# Antibody Fv design against a Flavobacteriaceae cold-shock protein

Target, a cold-shock protein from Flavobacteriaceae: MKSLKQFITNIFQTKNEAIKNVEQGSVKFFNNTKGFGFITVAGSEKEIFVHKSGLVDRVRKEDTVFFETENSSKGIQAINVRLA

Starting Fv, numbered sequentially along each chain: VH: DVQLQESGPSLVKPSQTLSLTCSVTGDSVSNNAWSWIRKFPGNRLEYMGYVMPFGSAEYNPSLKSRISITRDTSKNQYYLDLNSVTTEDTATYYCANYPPYYWGQGTLVTVSA VL: DIVLTQSPATLSVTPGNSVSLSCRASQSVDNMLHWYQQKSHESPRLLIKFISESASGIPSRFSGSGSGTDFTLSINSVETEDFGMYFCQQSGGDVDTFGGGTKLEIK

Predicted starting complex, target first:
């Protein structure tokens, strides 16, 4: 069973980089034809958009994922989305 | 809870542009994808298009040359512009999130000389 | 475009009886099939998403089933408040489409 802590540790070790804001959620849906979906953020009702370019792993509805958030005034999206 | 409310003219003349506003509360327009859908007399529903986070939009090919869906994140609104309308564009227009789980109440727009 | 064919066009039922409404897609829509109810002078209301998942607040007498191209909305023990139009909608193709609807009326 992978945890958020294990996921963060793996990223830190392999990339030798600064700590990132990694979150956990479940895939609400991912529409393969349209190339996007939404993730429900763990512990909240918040949903975050994910484009297929933000996926590291293939995902399906209800998958548990770890991801990072990219914020701007124009929108918010999940990136580096990986299966838990 | 997300709430959506359509506003705009109820009567538009042929050849003009139909412009509608959807006001959104309970969510930020920048955080979701947002739709326009219309219902013709006779209960036929047509999916018109949607705008995604970051402002890109996808349109029903049947409308592609005439439709524009845009947003104003500072006002938390998104918009429909439908150019060159005819009487066949008479319909009730709905805003909704995408996928359309939450719908506005709808606004009837009549296109008539 | 993916055509959704709903049948029957009109379904008359005595309250208390159960009914099934059909939606057939012209090609596979995967699990991207959703059901809406629309009563007179109201906006559509989501009943079922992704074939069989009940939307929030929807009575348990509504259920969905099917796969691929053939889908069914079932209403166990129809109540008088269930009168209205029912639409299926697909989001699996390039362009989202709706079925032509089934009118449920009380016999």
């Amino acid at each position: 069973m992978k945890s958020l802590k294990q996921f963060i540790t793996n990223i830190f070790q392999t990339k030798n980089e600064a700590i990132k804001n990694v979150e956990q959620g479940s895939v609400k849906f991912f529409n393969n034809t349209k190339g996007f979906g939404f993730i429900t953020v763990a512990g909240s009702e918040k949903e975050i958009f994910v484009h297929k370019s933000g996926l590291v792993d293939r995902v399906r509805k209800e998958d548990t994922v770890f991801f990072e958030t990219e914020n701007s005034s124009k929108g918010i999206q999940a990136i580096n989305v990986r299966l838990a | 809870d997300v709430q959506l409310q359509e506003s705009g003219p109820s009567l538009v003349k042929p050849s003009q542009t139909l412009s509608l506003t959807c006001s959104v509360t309970g969510d930020s327009v920048s955080n979701n994808a947002w739709s326009w859908i219309r219902k013709f007399p006779g209960n036929r529903l047509e999916y018109m298009g949607y705008v995604m986070p970051f402002g890109s939009a996808e349109y029903n090919p049947s409308l592609k040359s005439r439709i524009s869906i845009t947003r104003d994140t500072s006002k938390n609104q998104y918009y429909l512009d439908l150019n060159s309308v005819t009487t066949e564009d008479t319909a009730t227009y709905y805003c909704a999130n995408y996928p359309p789980y939450y719908w506005g109440q709808g606004t009837l727009v009549t296109v008539s000389a | 475009d993916i055509v959704l064919t709903q049948s029957p066009a009109t379904l008359s039922v005595t309250p208390g009886n159960s009914v099934s409404l059909s939606c057939r897609a012209s090609q596979s829509v995967d699990n991207m099939l959703h059901w809406y109810q629309q009563k007179s002078h109201e906006s559509p209301r989501l009943l079922i998403k992704f074939i069989s998942e009940s939307a929030s607040g929807i009575p348990s007498r509504f259920s969905g089933s099917g796969s691929g191209t053939d889908f069914t909305l079932s209403i166990n023990s129809v109540e008088t408040e269930d009168f209205g139009m029912y639409f299926c909608q697909q989001s699996g193709g390039d362009v989202d489409t709706f079925g032509g609807g089934t009118k449920l009326e009380i016999k």

All structures here are predicted, and the binding outcomes are computed from them, not measured.

## Heavy-chain aromatic contacts and light position 91

The first design carries heavy Y50I and light S91A, and is a far poorer predicted binder than the starting Fv, which remains the parent sequence. Heavy Y50 originally rests against target F36, while light S91 makes backbone hydrogen bonds to target N31 and K34. The mutant has no reliable pose, so its contacts cannot explain the loss.

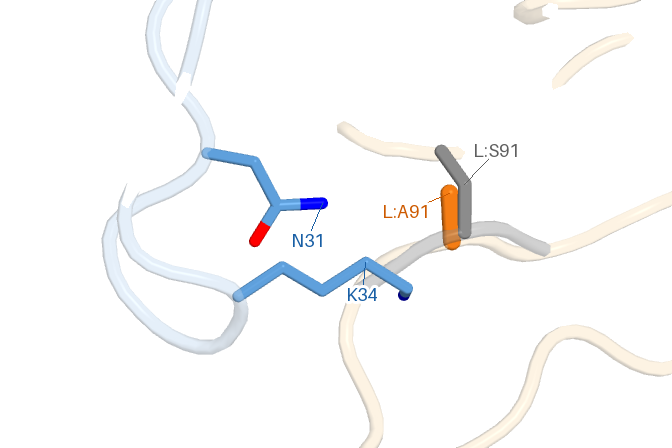
Light S91A overlaid on the parent pose near target N31 and K34, with the old side chain gray, the new one orange and the target blue. Throughout, dashed lines are the polar contacts of just the one model drawn; the text goes by what most predictions agree on, which may be fewer bonds.

Heavy F54G with light G92L and V95I gives a predicted loss. Heavy G54 keeps the backbone hydrogen bond with target K74 but has no ring to lay against target K74, G75 and Q77. Light L92 loses the glycine's backbone bond to target T33, and light 95 makes no lasting contact either way. Both the lost packing and the lost bond may contribute.

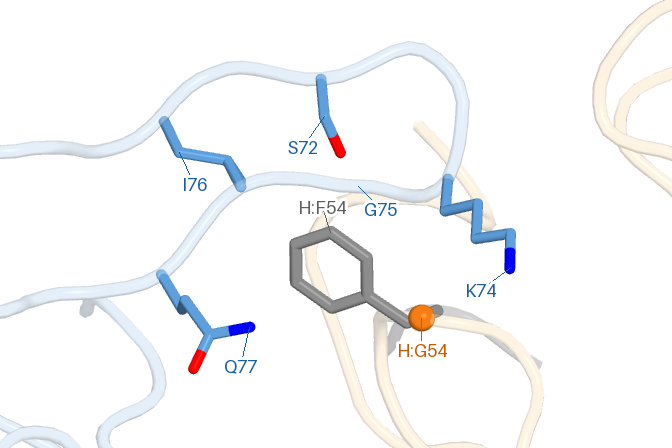
Heavy F54G beside target S72, K74, G75, I76 and Q77.

Predicted binding is much weaker with heavy Y50T, heavy F54A and light M32F. In the parent sequence, heavy Y50 meets target F36, heavy F54 lies along the stretch around target K74, and light M32 touches target N31. Removing the heavy-chain rings plausibly costs buried surface, but the new complex is too uncertain to show it.

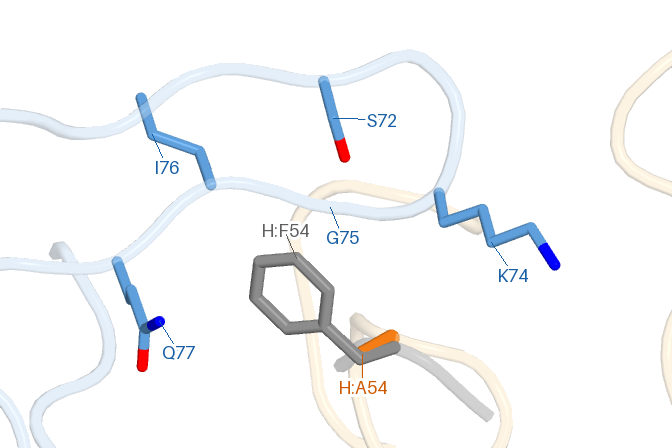
Heavy F54A superimposed on the parent pose, with target S72 and K74 through Q77.

Heavy M52N and P53V are together predicted to be strongly deleterious. Heavy M52 normally covers target F36 and F49, and heavy P53 also leans on that F49. No dependable pose emerges. A polar asparagine may suit these rings poorly, and replacing the proline may reshape CDR-H2.

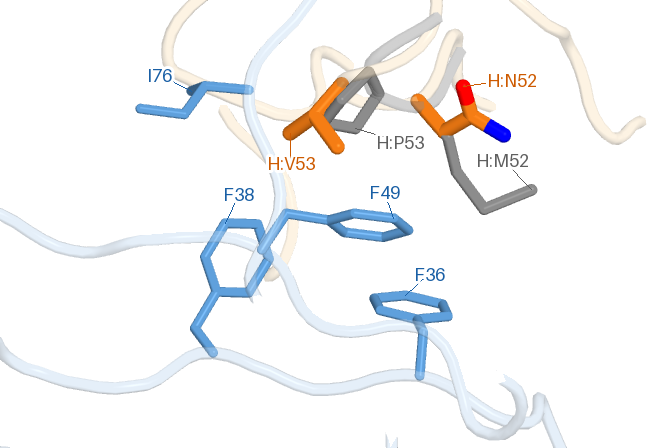
Heavy M52N and P53V placed on the parent pose, with target F36, F38, F49 and I76.

Pairing heavy N32Y with light S91K brings a large predicted loss. Heavy N32 sits against target F38 in the parent sequence, and light S91 lies within bonding distance of target N31 and K34. Both replacements are much larger and could crowd these sites, although the mutant cannot be placed with confidence.

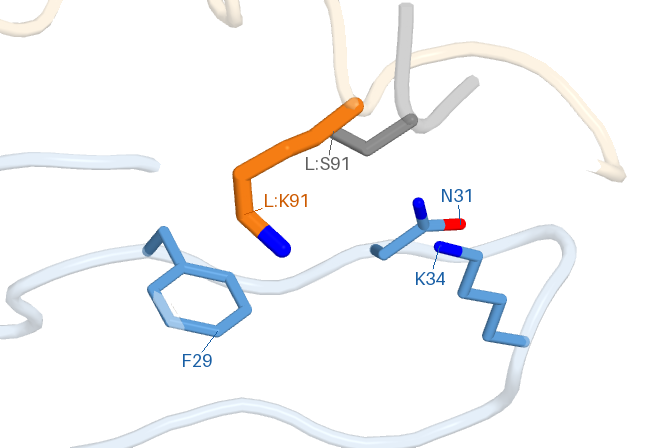
Light S91K near target F29, N31 and K34.

The design with heavy S30N, heavy P53A and light S91R is a much poorer predicted binder. Heavy S30 only grazes target S73 through I76, whereas heavy P53 contacts target F49 and light S91 bonds to target N31 and K34. The new pose is unreliable, but a bulky, positive arginine near target K34 is one possible cause.

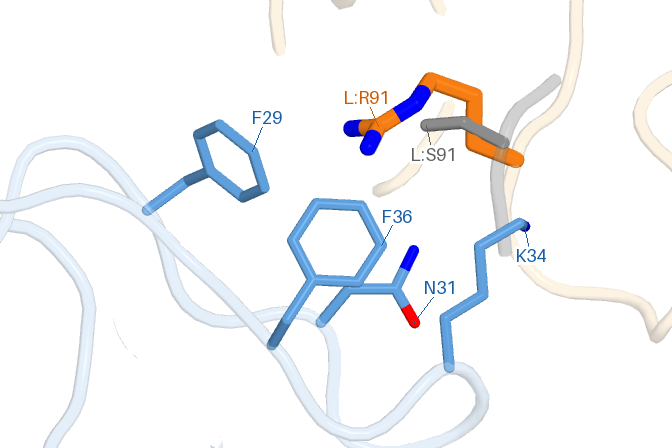
Light S91R overlaid on the parent pose, with target F29, N31, K34 and F36.

With heavy Y50F and light S91N, predicted binding is weaker. Heavy F50 still meets target F36 and adds target K34, while light N91 keeps the backbone bond to target N31 but loses the one to K34. The pose shifts, separating heavy N32 from target F38 and heavy Y98 from target K34. Even modest changes here seem able to disturb packing elsewhere.

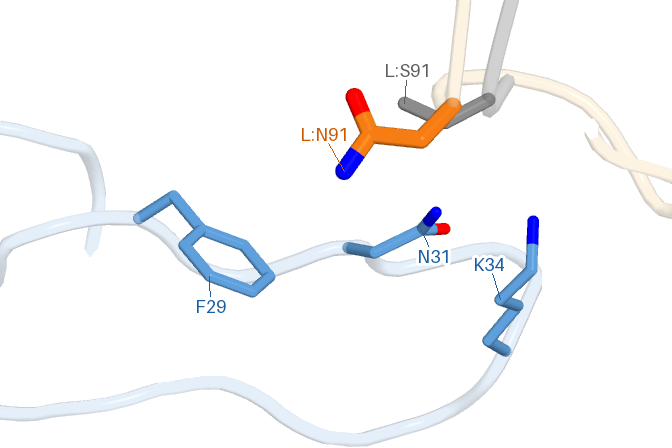
Light S91N alongside target F29, N31 and K34.

## Around target F29, K34 and F36

Heavy N31G plus light D96E is predicted to be neutral, and the parent sequence stands. Light E96 preserves the salt bridge to target K34, while heavy G31 gives up most of the contact with target I76. Light M32 gains target F29, but heavy N32 leaves target F38, and target K34 loses its heavy Y98 packing and light S91 bond. The conserved charge may help the interface tolerate this.

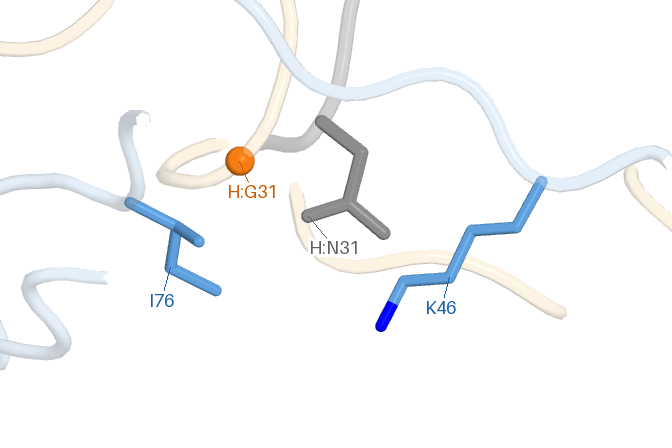
Heavy N31G with target K46 and I76.

Heavy P99M with light M32F and D94A yields a predicted gain, and this design becomes the parent sequence. Light F32 retains target N31 and adds target F29, plausibly a favorable meeting of aromatic rings. Heavy M99 abandons the proline's contact with target F29, which heavy Y98 now reaches, and heavy Y101 gains a hydrogen bond to target K28. Light 94 stays peripheral, and light G92 loses its bond to target T33. Repacking around target F29 may explain the gain, though no mutation is isolated.

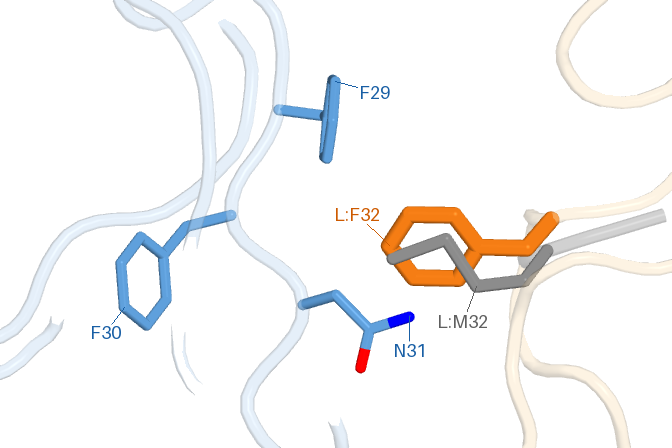
Light M32F next to target F29, F30 and N31.

Adding heavy M52L and Y101Q makes a better predicted binder, and both mutations join the parent sequence. Heavy L52 contacts target F36 and F49 as methionine does, while heavy Q101 loses the tyrosine's packing and hydrogen bond with target K28. The contacts alone do not explain the gain, but the less flexible leucine may fit the rings better.

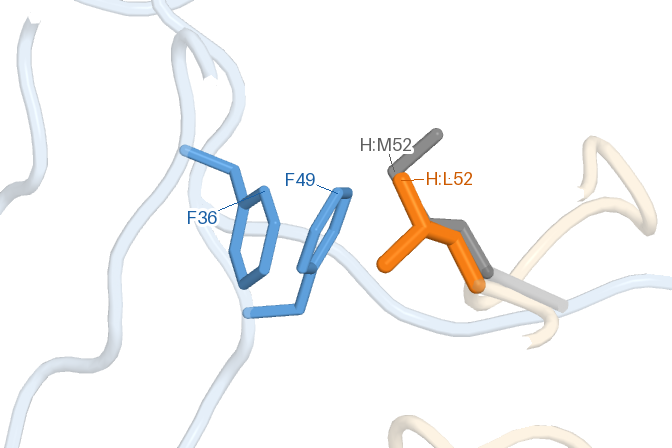
Heavy M52L with target F36 and F49.

## CDR-H1 and the light-chain loops

Heavy N31S, heavy A33P and light G92K are jointly predicted to be deleterious. Heavy S31 settles against target I76, heavy P33 extends a faint contact to target F36, F38 and F49, and light K92 bonds to target N31 and T33, which glycine only skims. Heavy S30 and F54 also gain packing, but light F50 leaves target K61. These mostly added contacts do not account for the loss; proline may strain CDR-H1.

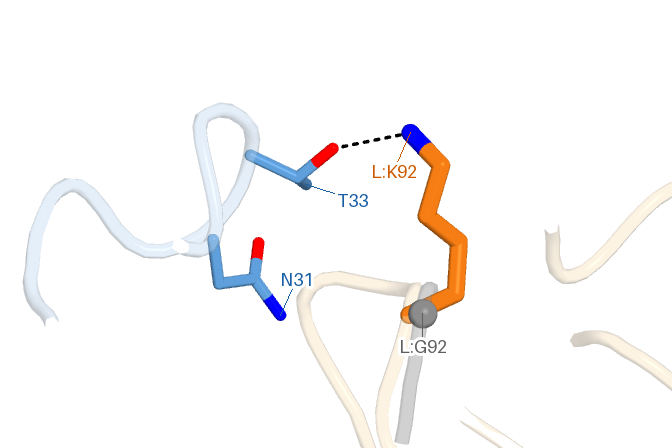
Light G92K beside target N31 and T33.

Predicted binding is about unchanged with heavy S30A, heavy Q101Y and light G92K, so none is carried forward. Heavy A30 loses the backbone bond that serine now makes with target I76. Light K92 again bonds to target N31 and T33, and heavy M99 reaches target F29, so gains and losses may cancel. The restored heavy Y101, like glutamine, makes no persistent contact.

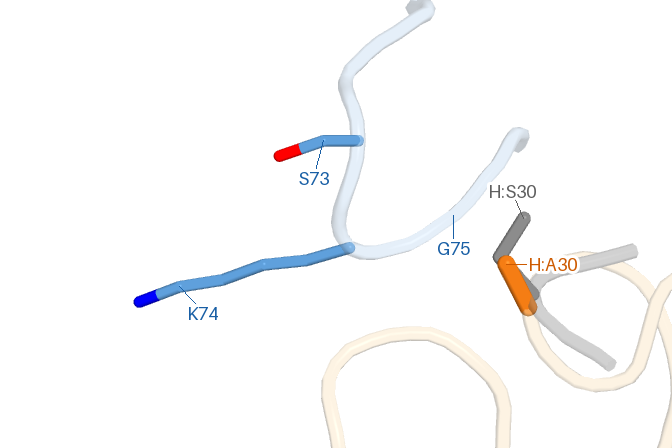
Heavy S30A near target S73, K74 and G75.

Light G92K and G93S produce a large predicted loss. In the parent sequence, light G92 only brushes the target, while light G93 makes a backbone bond to target K34. The mutant has no trustworthy pose. Since the lysine is tolerated in the preceding design, CDR-L3 may need glycine at light 93, or may not withstand losing both glycines.

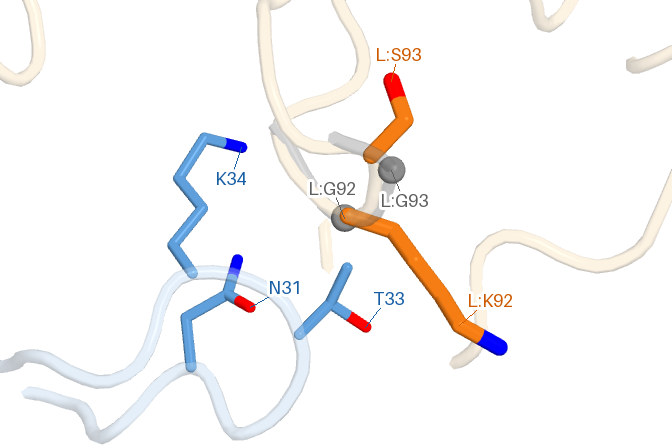
Light G92K and G93S superimposed on the parent pose, with target N31, T33 and K34.

Heavy N31S with heavy S56E is predicted to be neutral and is not adopted. Heavy 31 remains loosely associated with target F38 and I76, and heavy 56 has no stable contact before or after. Heavy F54 loses its backbone bond to target K74 without an evident net cost.

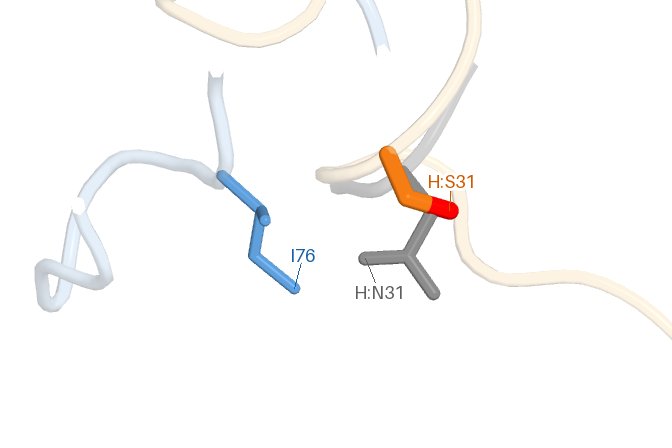
Heavy N31S next to target I76.

Combining heavy N31D and light G92K makes predicted binding far weaker. Both original residues touch the target only lightly, and the mutant's placement is uncertain, so contacts offer little explanation. A negative charge near the hydrophobic target F38 and I76 may be less acceptable than glycine or serine, although the lysine could contribute.

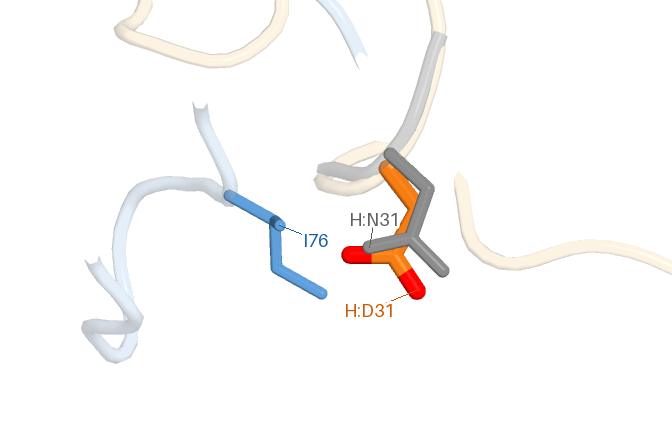
Heavy N31D placed on the parent pose near target I76.

Light F32V with light G93I is a poorer predicted binder than the parent sequence. Valine loses the ring's contacts with target F29 and N31, probably because it is too short. Light I93 lacks the backbone bond to target K34 and only grazes target T33. New hydrogen bonds from light S91 to target K34 and light G92 to target N31 apparently do not compensate.

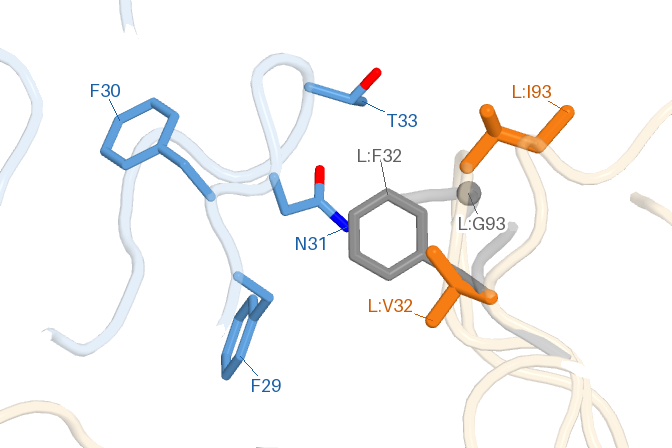
Light F32V and G93I with target F29, F30, N31 and T33.

## The whole interface

The best design carries heavy M52L, P99M and Y101Q with light M32F and D94A. It is a far better predicted binder than the starting Fv, and its interface is modelled with confidence.

Its sequence: VH: DVQLQESGPSLVKPSQTLSLTCSVTGDSVSNNAWSWIRKFPGNRLEYMGYVLPFGSAEYNPSLKSRISITRDTSKNQYYLDLNSVTTEDTATYYCANYMPQYWGQGTLVTVSA VL: DIVLTQSPATLSVTPGNSVSLSCRASQSVDNFLHWYQQKSHESPRLLIKFISESASGIPSRFSGSGSGTDFTLSINSVETEDFGMYFCQQSGGAVDTFGGGTKLEIK

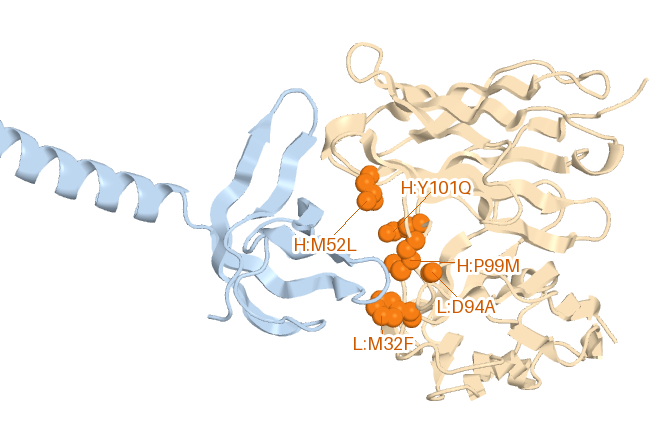
The final complex, with the target pale blue, the binder pale orange and side chains that differ from the start as orange spheres.

The predictions favor aromatic and hydrophobic cover for the target's phenylalanines. Light F32, light F50 and heavy Y98 meet target F29; heavy Y50, L52 and Y98 meet target F36; and heavy L52 and P53 meet target F49. The small heavy N32 sits against target F38. Along target K74 through Q77, they favor a ring at heavy 54, supported by hydrogen bonds to the target backbone from heavy S30, F54 and R71.

At the polar sites, the favored design pairs acidic light D96 and E53 with target K34 and K61, respectively, and glutamate appears acceptable at light 96. A small light S91 and a flexible light G93 supply backbone bonds around target N31 and K34.

Because every design combines mutations, advice on single positions is inferred. The predictions disfavor removing the rings at heavy 50, heavy 54 or light 32, putting a polar residue at heavy 52, and replacing heavy P53, light S91 or light G93. Aspartate at heavy 31, tyrosine at heavy 32 and proline at heavy 33 are also suspect. Lysine at light 92 can add hydrogen bonds, yet never accompanies a predicted gain.